The target is a NIPSNAP family protein from an Actinomycetes bacterium, possibly a single domain of it. The binding site is a helical stretch rich in glutamate, together with neighboring loops and strands. Our starting point is an 83-residue minibinder.

Target sequence: MKTTQLRRYEIQPGAMDAFVEWFSGPLVTARTAHGFHPESAFVDSRENLFFWVVSHEGAEDEFLAAEKIYEESAERALAFESYPGTITAKQASIVRPIPV

Starting binder: DDVQKELLRRLLKIARKAGDESDEEAIRKVRRLVRRFYERNKKDETGKRLFKFLLRRAKKLKNKKDAKRFVRRVVYFVRHRGV

Co-folded model of the target and the binder:
């Protein structure tokens, strides 16, 4: 059983490339160390939006527990040492993937 | 959570006063604060690892510019929950 979350970030205009570089390396490394698997990621350059889908093994309660540990972790703190400071807003939703 | 917000609050207070202090004094205050948080939180495995990591970084600070960068990194870490 797997829990899936859709995340949406607004990115400072002009900063998307720096954000994507940071996301793809340090951030994904920290997430992966805590059992979070990036399923997909998308850039909307016109609107300065970044979307990504992340999953974790287990039910929603297990996802939220893992996220709390991750949020307080040394791995996340290490990733944030190179964070470019580009996110201006964020949203997240637990979602159910469908076959297409 | 509350622990991280308290650390941030105290680090920002140190940063505001650093303009009137030597590099050595500013760095010493940051190190002492982070060490205190490590000692208070070392019974919790997640807190132990986090504050030990932060303390190792604080030990590498060489000047006020480094100290300000350390504080900025903690601001980012604390304020971007969920990322």

Every structure here is a model, and every verdict on binding is computed from it rather than measured. Edits are always to the binder, and each design is built on and compared with the current lead, initially the starting binder.

## Design 1: Around the tail

What happens with Arg79Trp, Arg81Tyr and Gly82Ile?

Prediction: affinity falls sharply. In the current lead, binder Arg81 forms a salt bridge with target Glu71, and binder Gly82 makes backbone hydrogen bonds to target Arg7, Arg31 and Glu71. The variant has no reliable placement. Crowding at the glycine is plausible, but no edit is isolated.

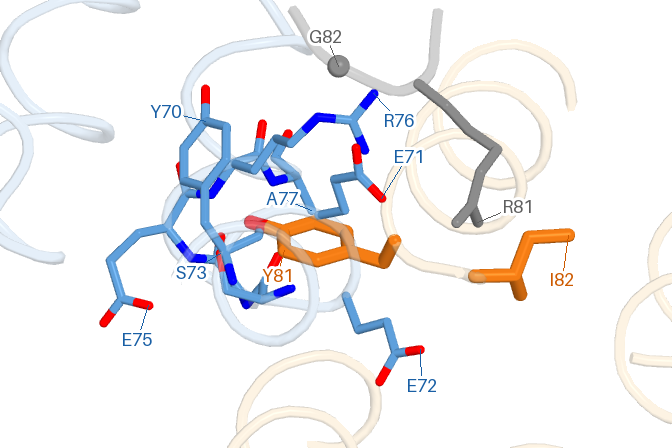
Arg81Tyr and Gly82Ile laid onto the earlier pose near target Glu71 and Arg76, with old side chains gray, new ones orange and target residues blue. The close-ups each come from a single predicted structure, whose polar contacts are dashed; only those that persist from model to model count as bonds in the text.

## Design 2: Helix 4 and the tail

How do Phe77Ile, Arg81Tyr and Gly82Met fare?

Prediction: they are expected to hurt badly. Binder Phe77 normally lies against target Glu72, Arg76 and Ala77. With that ring gone and the tail altered again, the model cannot place the binder with confidence.

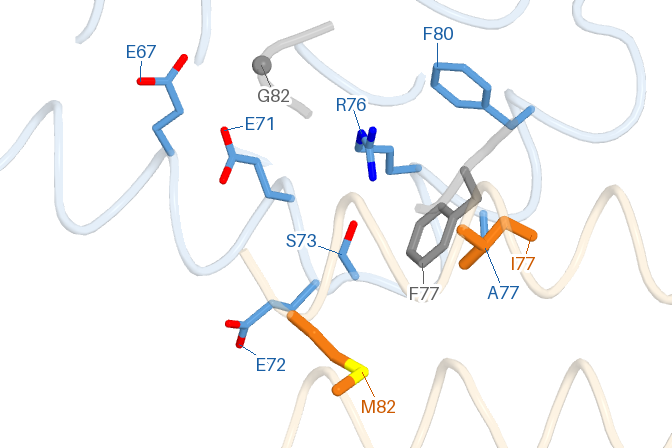
Phe77Ile and Gly82Met laid onto the earlier pose, beside target Glu71, Arg76 and Ala77.

## Design 3: The phenylalanines

What about Phe53Trp with Phe77Met?

Prediction: affinity is much lower. Binder Trp53 keeps the phenylalanine's partners, target Ala74, Ala77, Leu78 and Glu81. Binder Met77 trades packing on target Glu72 and Arg76 for Phe80, while binder Arg57 stops packing on target Glu81. New contacts from binder Gln4 and Leu50 apparently do not compensate.

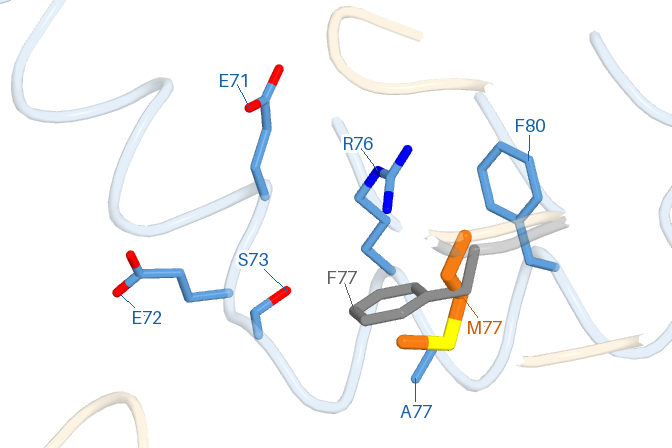
Phe77Met beside target Glu72, Arg76, Ala77 and Phe80.

## Design 4: Hydroxyls and a charge

What do Phe53Tyr, Arg73Glu and Phe77Tyr do?

Prediction: affinity drops steeply. Binder Arg73 had packed against target Glu81 and hydrogen-bonded to its backbone. A glutamate could be repelled there, and the added hydroxyls may fit poorly, but no dependable pose emerges to check either idea.

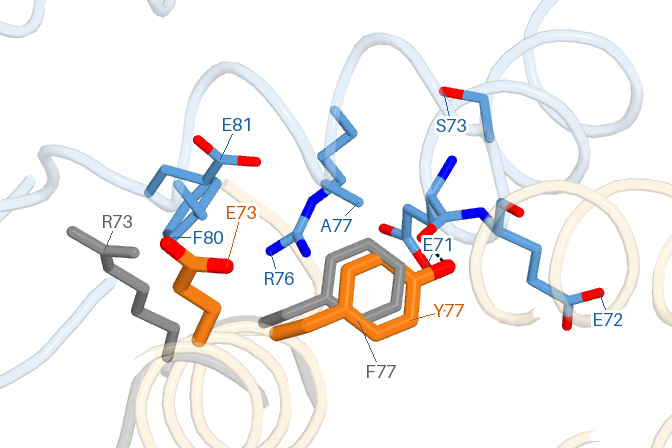
Phe77Tyr and Arg73Glu near target Arg76, Ala77 and Glu81.

## Design 5: Positions 33 and 80

What follows from Leu33Val and His80Asn?

Prediction: affinity rises, and both edits enter the current lead. Binder Asn80 retains histidine's backbone hydrogen bond to target Arg76 and its packing on Phe80 and Tyr83, but loses the Ile87 contact and the hydrogen bond to Tyr83. Binder position 33 has no lasting target contact either way. The contacts do not explain the gain.

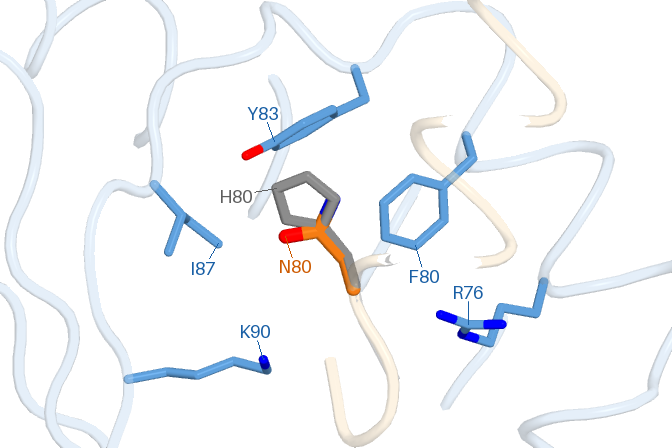
His80Asn among target Arg76, Phe80, Tyr83 and Ile87.

## Design 6: Across three helices

How about Gln4Met, Arg49Lys and Asn80Ser?

Prediction: the set is expected to hurt. Binder Met4 loses glutamine's hydrogen bond to the backbone of target Glu71, Lys49 gives up the salt bridge to target Glu75, and the shorter Ser80 no longer reaches target Tyr83. Binder Arg81 also loses its salt bridge. These losses may add up.

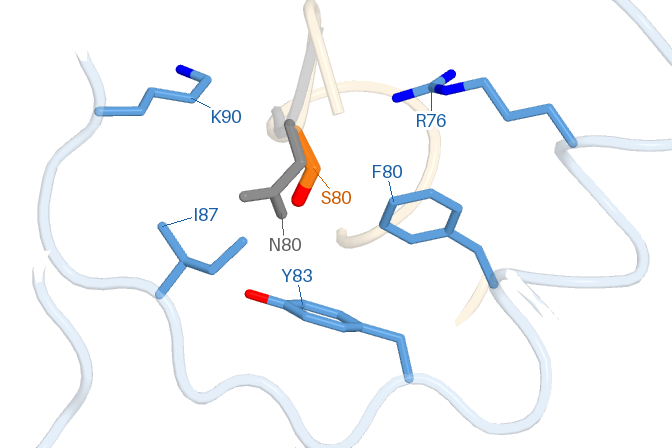
Asn80Ser near target Arg76, Phe80 and Tyr83.

## Design 7: Position 53

What does Phe53Val do alone?

Prediction: affinity falls a long way. The binder's ring spanned target Ala74, Ala77, Leu78 and Glu81, whereas valine reaches only Leu78. Both side chains are hydrophobic, so this shallow patch seems to need breadth as well as greasiness.

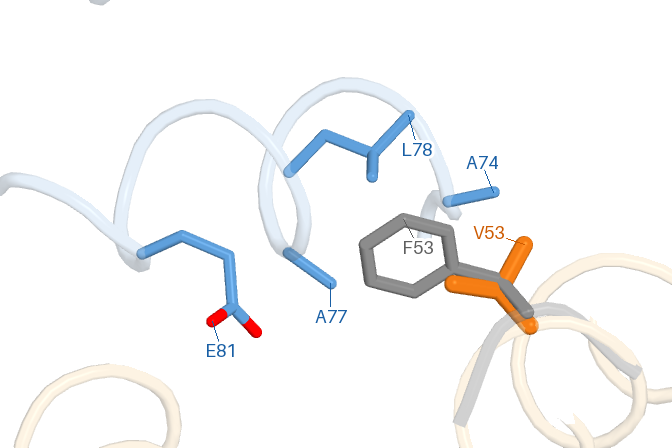
Phe53Val facing target Ala74, Ala77, Leu78 and Glu81.

## Design 8: Positions 46, 77 and 81

What comes of Thr46Gly, Phe77Tyr and Arg81Leu?

Prediction: affinity is far lower. Glycine removes the side chain resting on target Glu72 and may loosen the binder's helix. Leucine cannot form a salt bridge with target Glu71, and tyrosine brings a hydroxyl to the ring beside target Ala77. The resulting pose is too uncertain to assign blame.

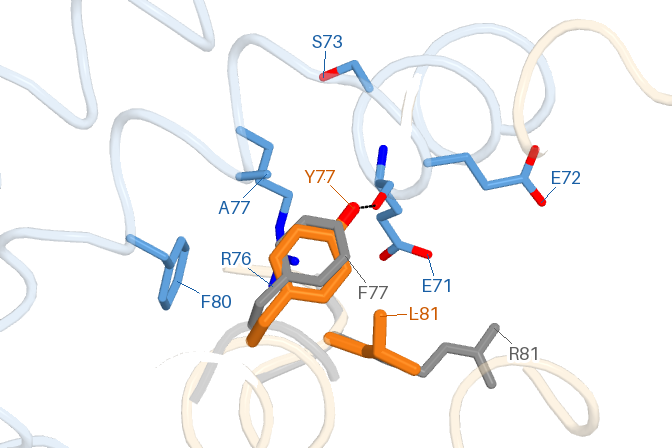
Phe77Tyr and Arg81Leu near target Glu71, Arg76 and Ala77.

## Design 9: Helix 3 and the tail

Where do Leu50Asp, Arg57Tyr and Arg81Ser take us?

Prediction: they are expected to hurt greatly. The edits remove the arginines paired with target Glu81 and Glu71, and put an acid where leucine grazed target Glu72. That probably suits this acidic surface poorly, though the model offers no trustworthy pose.

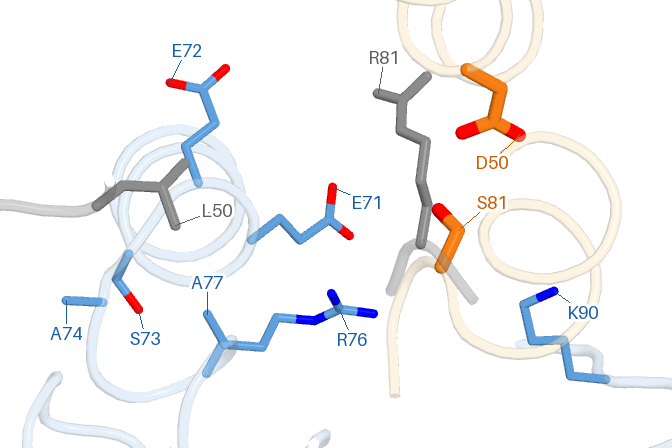
Arg81Ser and Leu50Asp near target Glu71, Glu72 and Ala74.

## Design 10: Position 54

What is the effect of Leu54Tyr?

Prediction: it is expected to help, and it joins the current lead. Leucine made no lasting target contact, but the longer tyrosine reaches target Ala77, plausibly covering more nonpolar surface. Binder Phe77 also packs on target Glu72, while binder Val83 loses a backbone hydrogen bond to target Arg76.

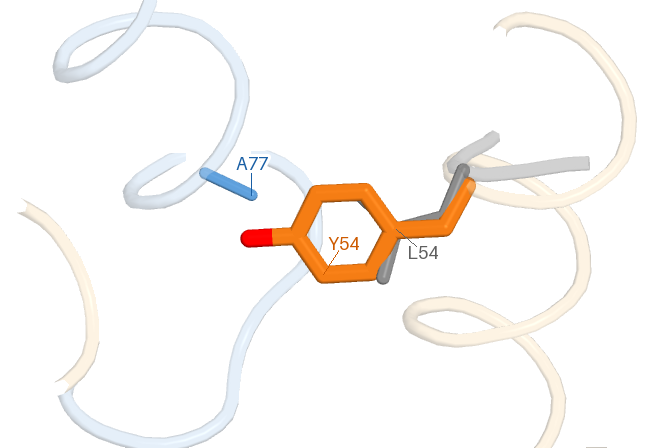
Leu54Tyr beside target Ala77.

## Design 11: A pair of lysines

How does the binder respond to Thr46Lys and Phe53Lys?

Prediction: affinity plunges. Threonine had rested on target Glu72, and the variant finds no convincing pose. Despite the nearby glutamates, lysine is probably a poor substitute for a ring covering target Ala77 and Leu78.

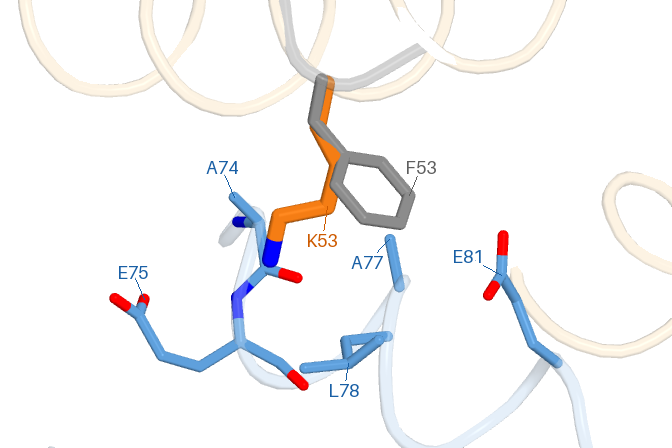
Phe53Lys laid onto the earlier pose, facing target Ala77, Leu78 and Glu81.

## Design 12: Charged side chains

What about Arg35Lys, Lys65Glu and Arg79Glu?

Prediction: affinity is essentially unchanged, so the current lead stays. Binder positions 35 and 65 remain out of steady contact. Binder Glu79 makes a backbone hydrogen bond with target Lys90, which arginine only brushed, to no evident benefit.

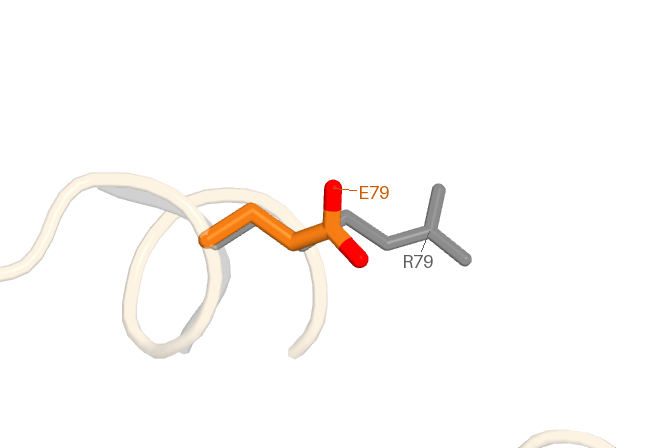
Arg79Glu, with no target residue close enough to be drawn.

## Design 13: The C-terminal end

What happens with Asn80Leu, Arg81Leu and Val83Thr?

Prediction: affinity is sharply lower. Binder Leu80 keeps asparagine's contacts, but Leu81 lets go of target Glu71. Binder Val83 had nestled among target Tyr9, Trp22, Phe80, Ile87 and Lys90, and threonine packs only on Phe80. Its hydroxyl likely suits this mostly hydrophobic pocket poorly.

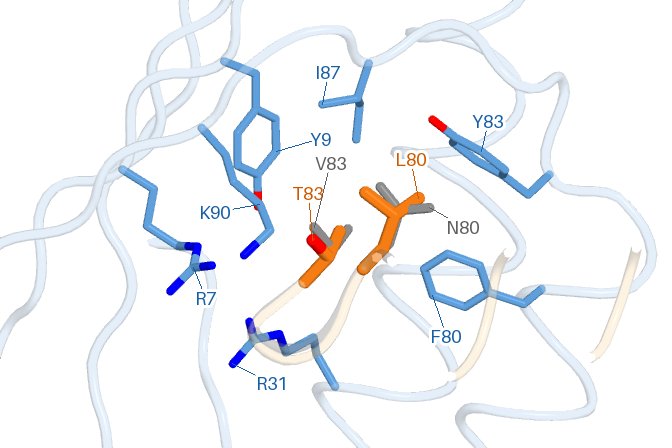
Val83Thr and Asn80Leu near target Tyr9, Phe80, Tyr83 and Ile87.

## Design 14: Helices 1 and 2

How do Gln4Val and Arg40Glu compare?

Prediction: affinity holds about level, and neither edit is kept. Binder Gln4 only skimmed target Glu71, Glu72 and Arg76, so valine has little to lose by withdrawing. Binder position 40 has no steady partner before or after.

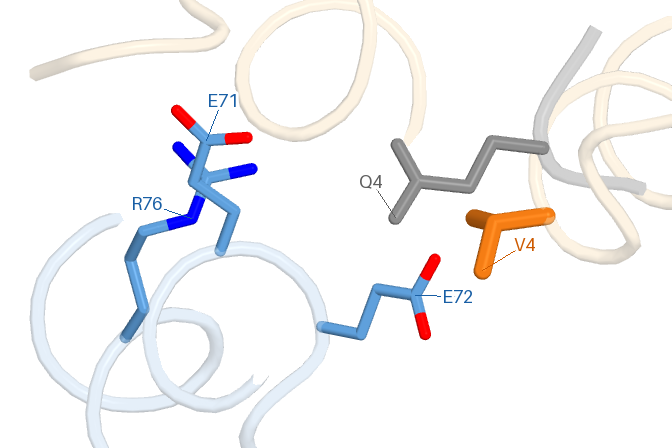
Gln4Val near target Glu71, Glu72 and Arg76.

## Design 15: Hydrophobic swaps

What do Arg73Ile, Phe77Leu and Val83Met bring?

Prediction: they are expected to hurt severely. Binder Ile73 cannot make arginine's hydrogen bond to the backbone of target Glu81, and Leu77 trades target Glu72 for Phe80. Binder Met83 keeps the pocket contacts and adds target Tyr83, so touching more residues is no guarantee of a better fit.

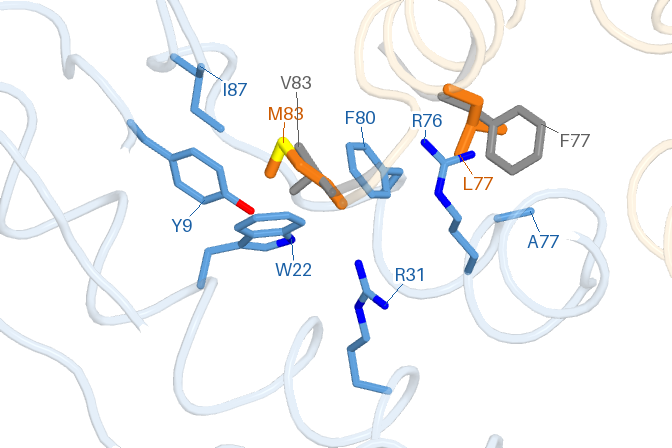
Val83Met and Phe77Leu among target Tyr9, Trp22, Arg76 and Phe80.

## Design 16: Helices 1 and 3

What follows from Gln4Leu, Gly47Leu and Lys60Glu?

Prediction: affinity is higher, and all three edits pass into the current lead. Binder Leu47 packs on target Glu72 where glycine had no steady contact, and leucine generally suits a helix better. That could explain the gain, though it is not tested alone. Binder Leu4 only grazes the target, Glu60 stays clear, and Arg81 loses its salt bridge to target Glu71.

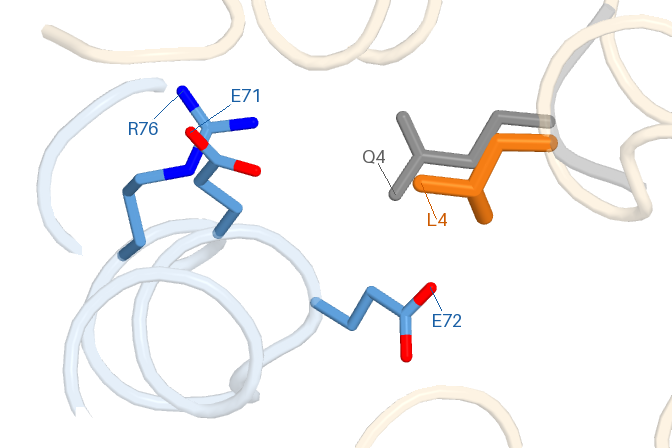
Gln4Leu near target Glu71, Glu72 and Arg76.

## Design 17: Positions 1 and 46

What is the effect of Asp1Ser and Thr46Ile?

Prediction: affinity hardly moves, leaving the current lead in place. Binder Ile46 rests on target Ile69 and Glu72 just as threonine did. Binder Ser1 gains a hydrogen bond to target Glu72, and binder Asp44 no longer sits near that like charge. The contacts do not reveal why these changes bring no gain.

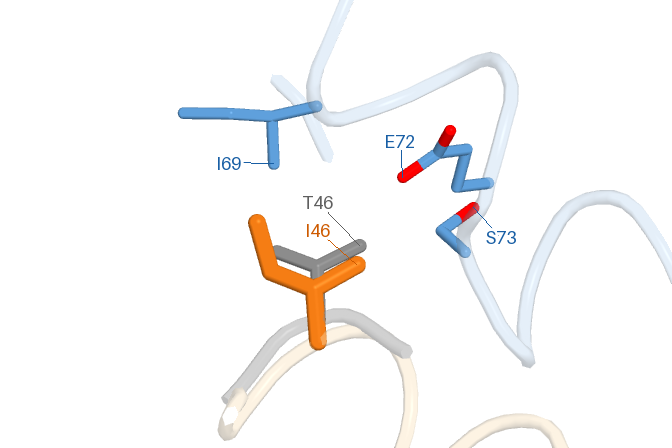
Thr46Ile beside target Ile69 and Glu72.

## Design 18: Positions 77 and 83

How do Phe77Pro and Val83Ile fare?

Prediction: affinity falls. Binder Ile83 preserves valine's pocket contacts, but Pro77 packs on target Phe80 in place of Glu72, Arg76 and Ala77. Binder Arg73 and Gly82 lose hydrogen bonds to target Glu81 and Arg31, respectively, perhaps because proline distorts the helix.

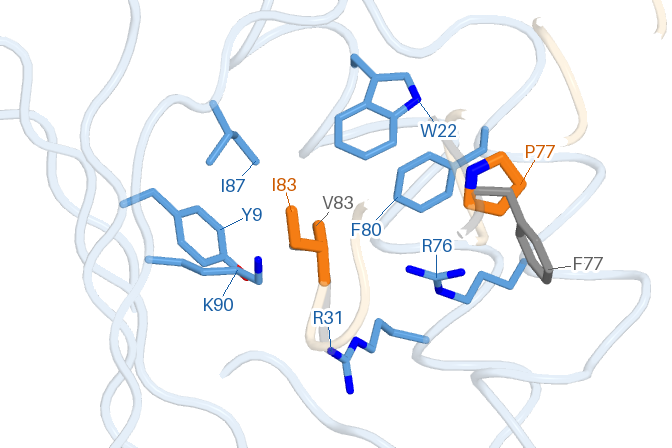
Val83Ile and Phe77Pro among target Trp22, Arg31, Arg76 and Phe80.

## What this target wants

The best binder overall is design 16, carrying Gln4Leu, Leu33Val, Gly47Leu, Leu54Tyr, Lys60Glu and His80Asn. Its modeled interface is confident, and its predicted affinity is far higher than the starting binder's.

Final binder: DDVLKELLRRLLKIARKAGDESDEEAIRKVRRVVRRFYERNKKDETLKRLFKFYLRRAKELKNKKDAKRFVRRVVYFVRNRGV

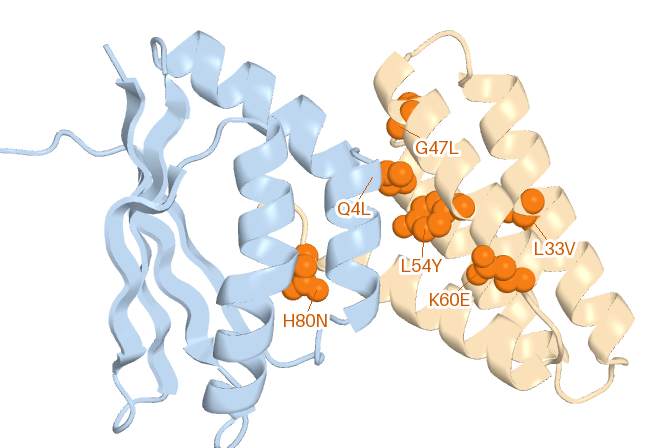
The final complex, with the target pale blue, the binder pale orange and side chains that differ from the start as orange spheres.

The predictions favor broad cover over the target helix around Ala77 and Leu78, supplied by binder Phe53, Tyr54 and Phe77. The evidence is cleanest at 53 and 54, which were edited alone. Every design replacing Phe77 scores lower in predicted affinity, though always alongside other edits. Nearby, the best design uses binder Thr46 and Leu47 against target Glu72, and Tyr76 and Asn80 against target Tyr83.

They also favor keeping binder Arg49, Arg57 and Arg73 facing target Glu75 and Glu81. In the binder's tail, the preferred arrangement is Arg81 against target Glu71 (its salt bridge appears dispensable), Gly82 making backbone hydrogen bonds, and a hydrophobic residue such as Val83 in the pocket by target Tyr9 and Trp22.

The models argue against a small or charged side chain at binder position 53. More tentatively, they disfavor acids facing the target's glutamates, proline at 77, bulk at 82 and a polar group at 83.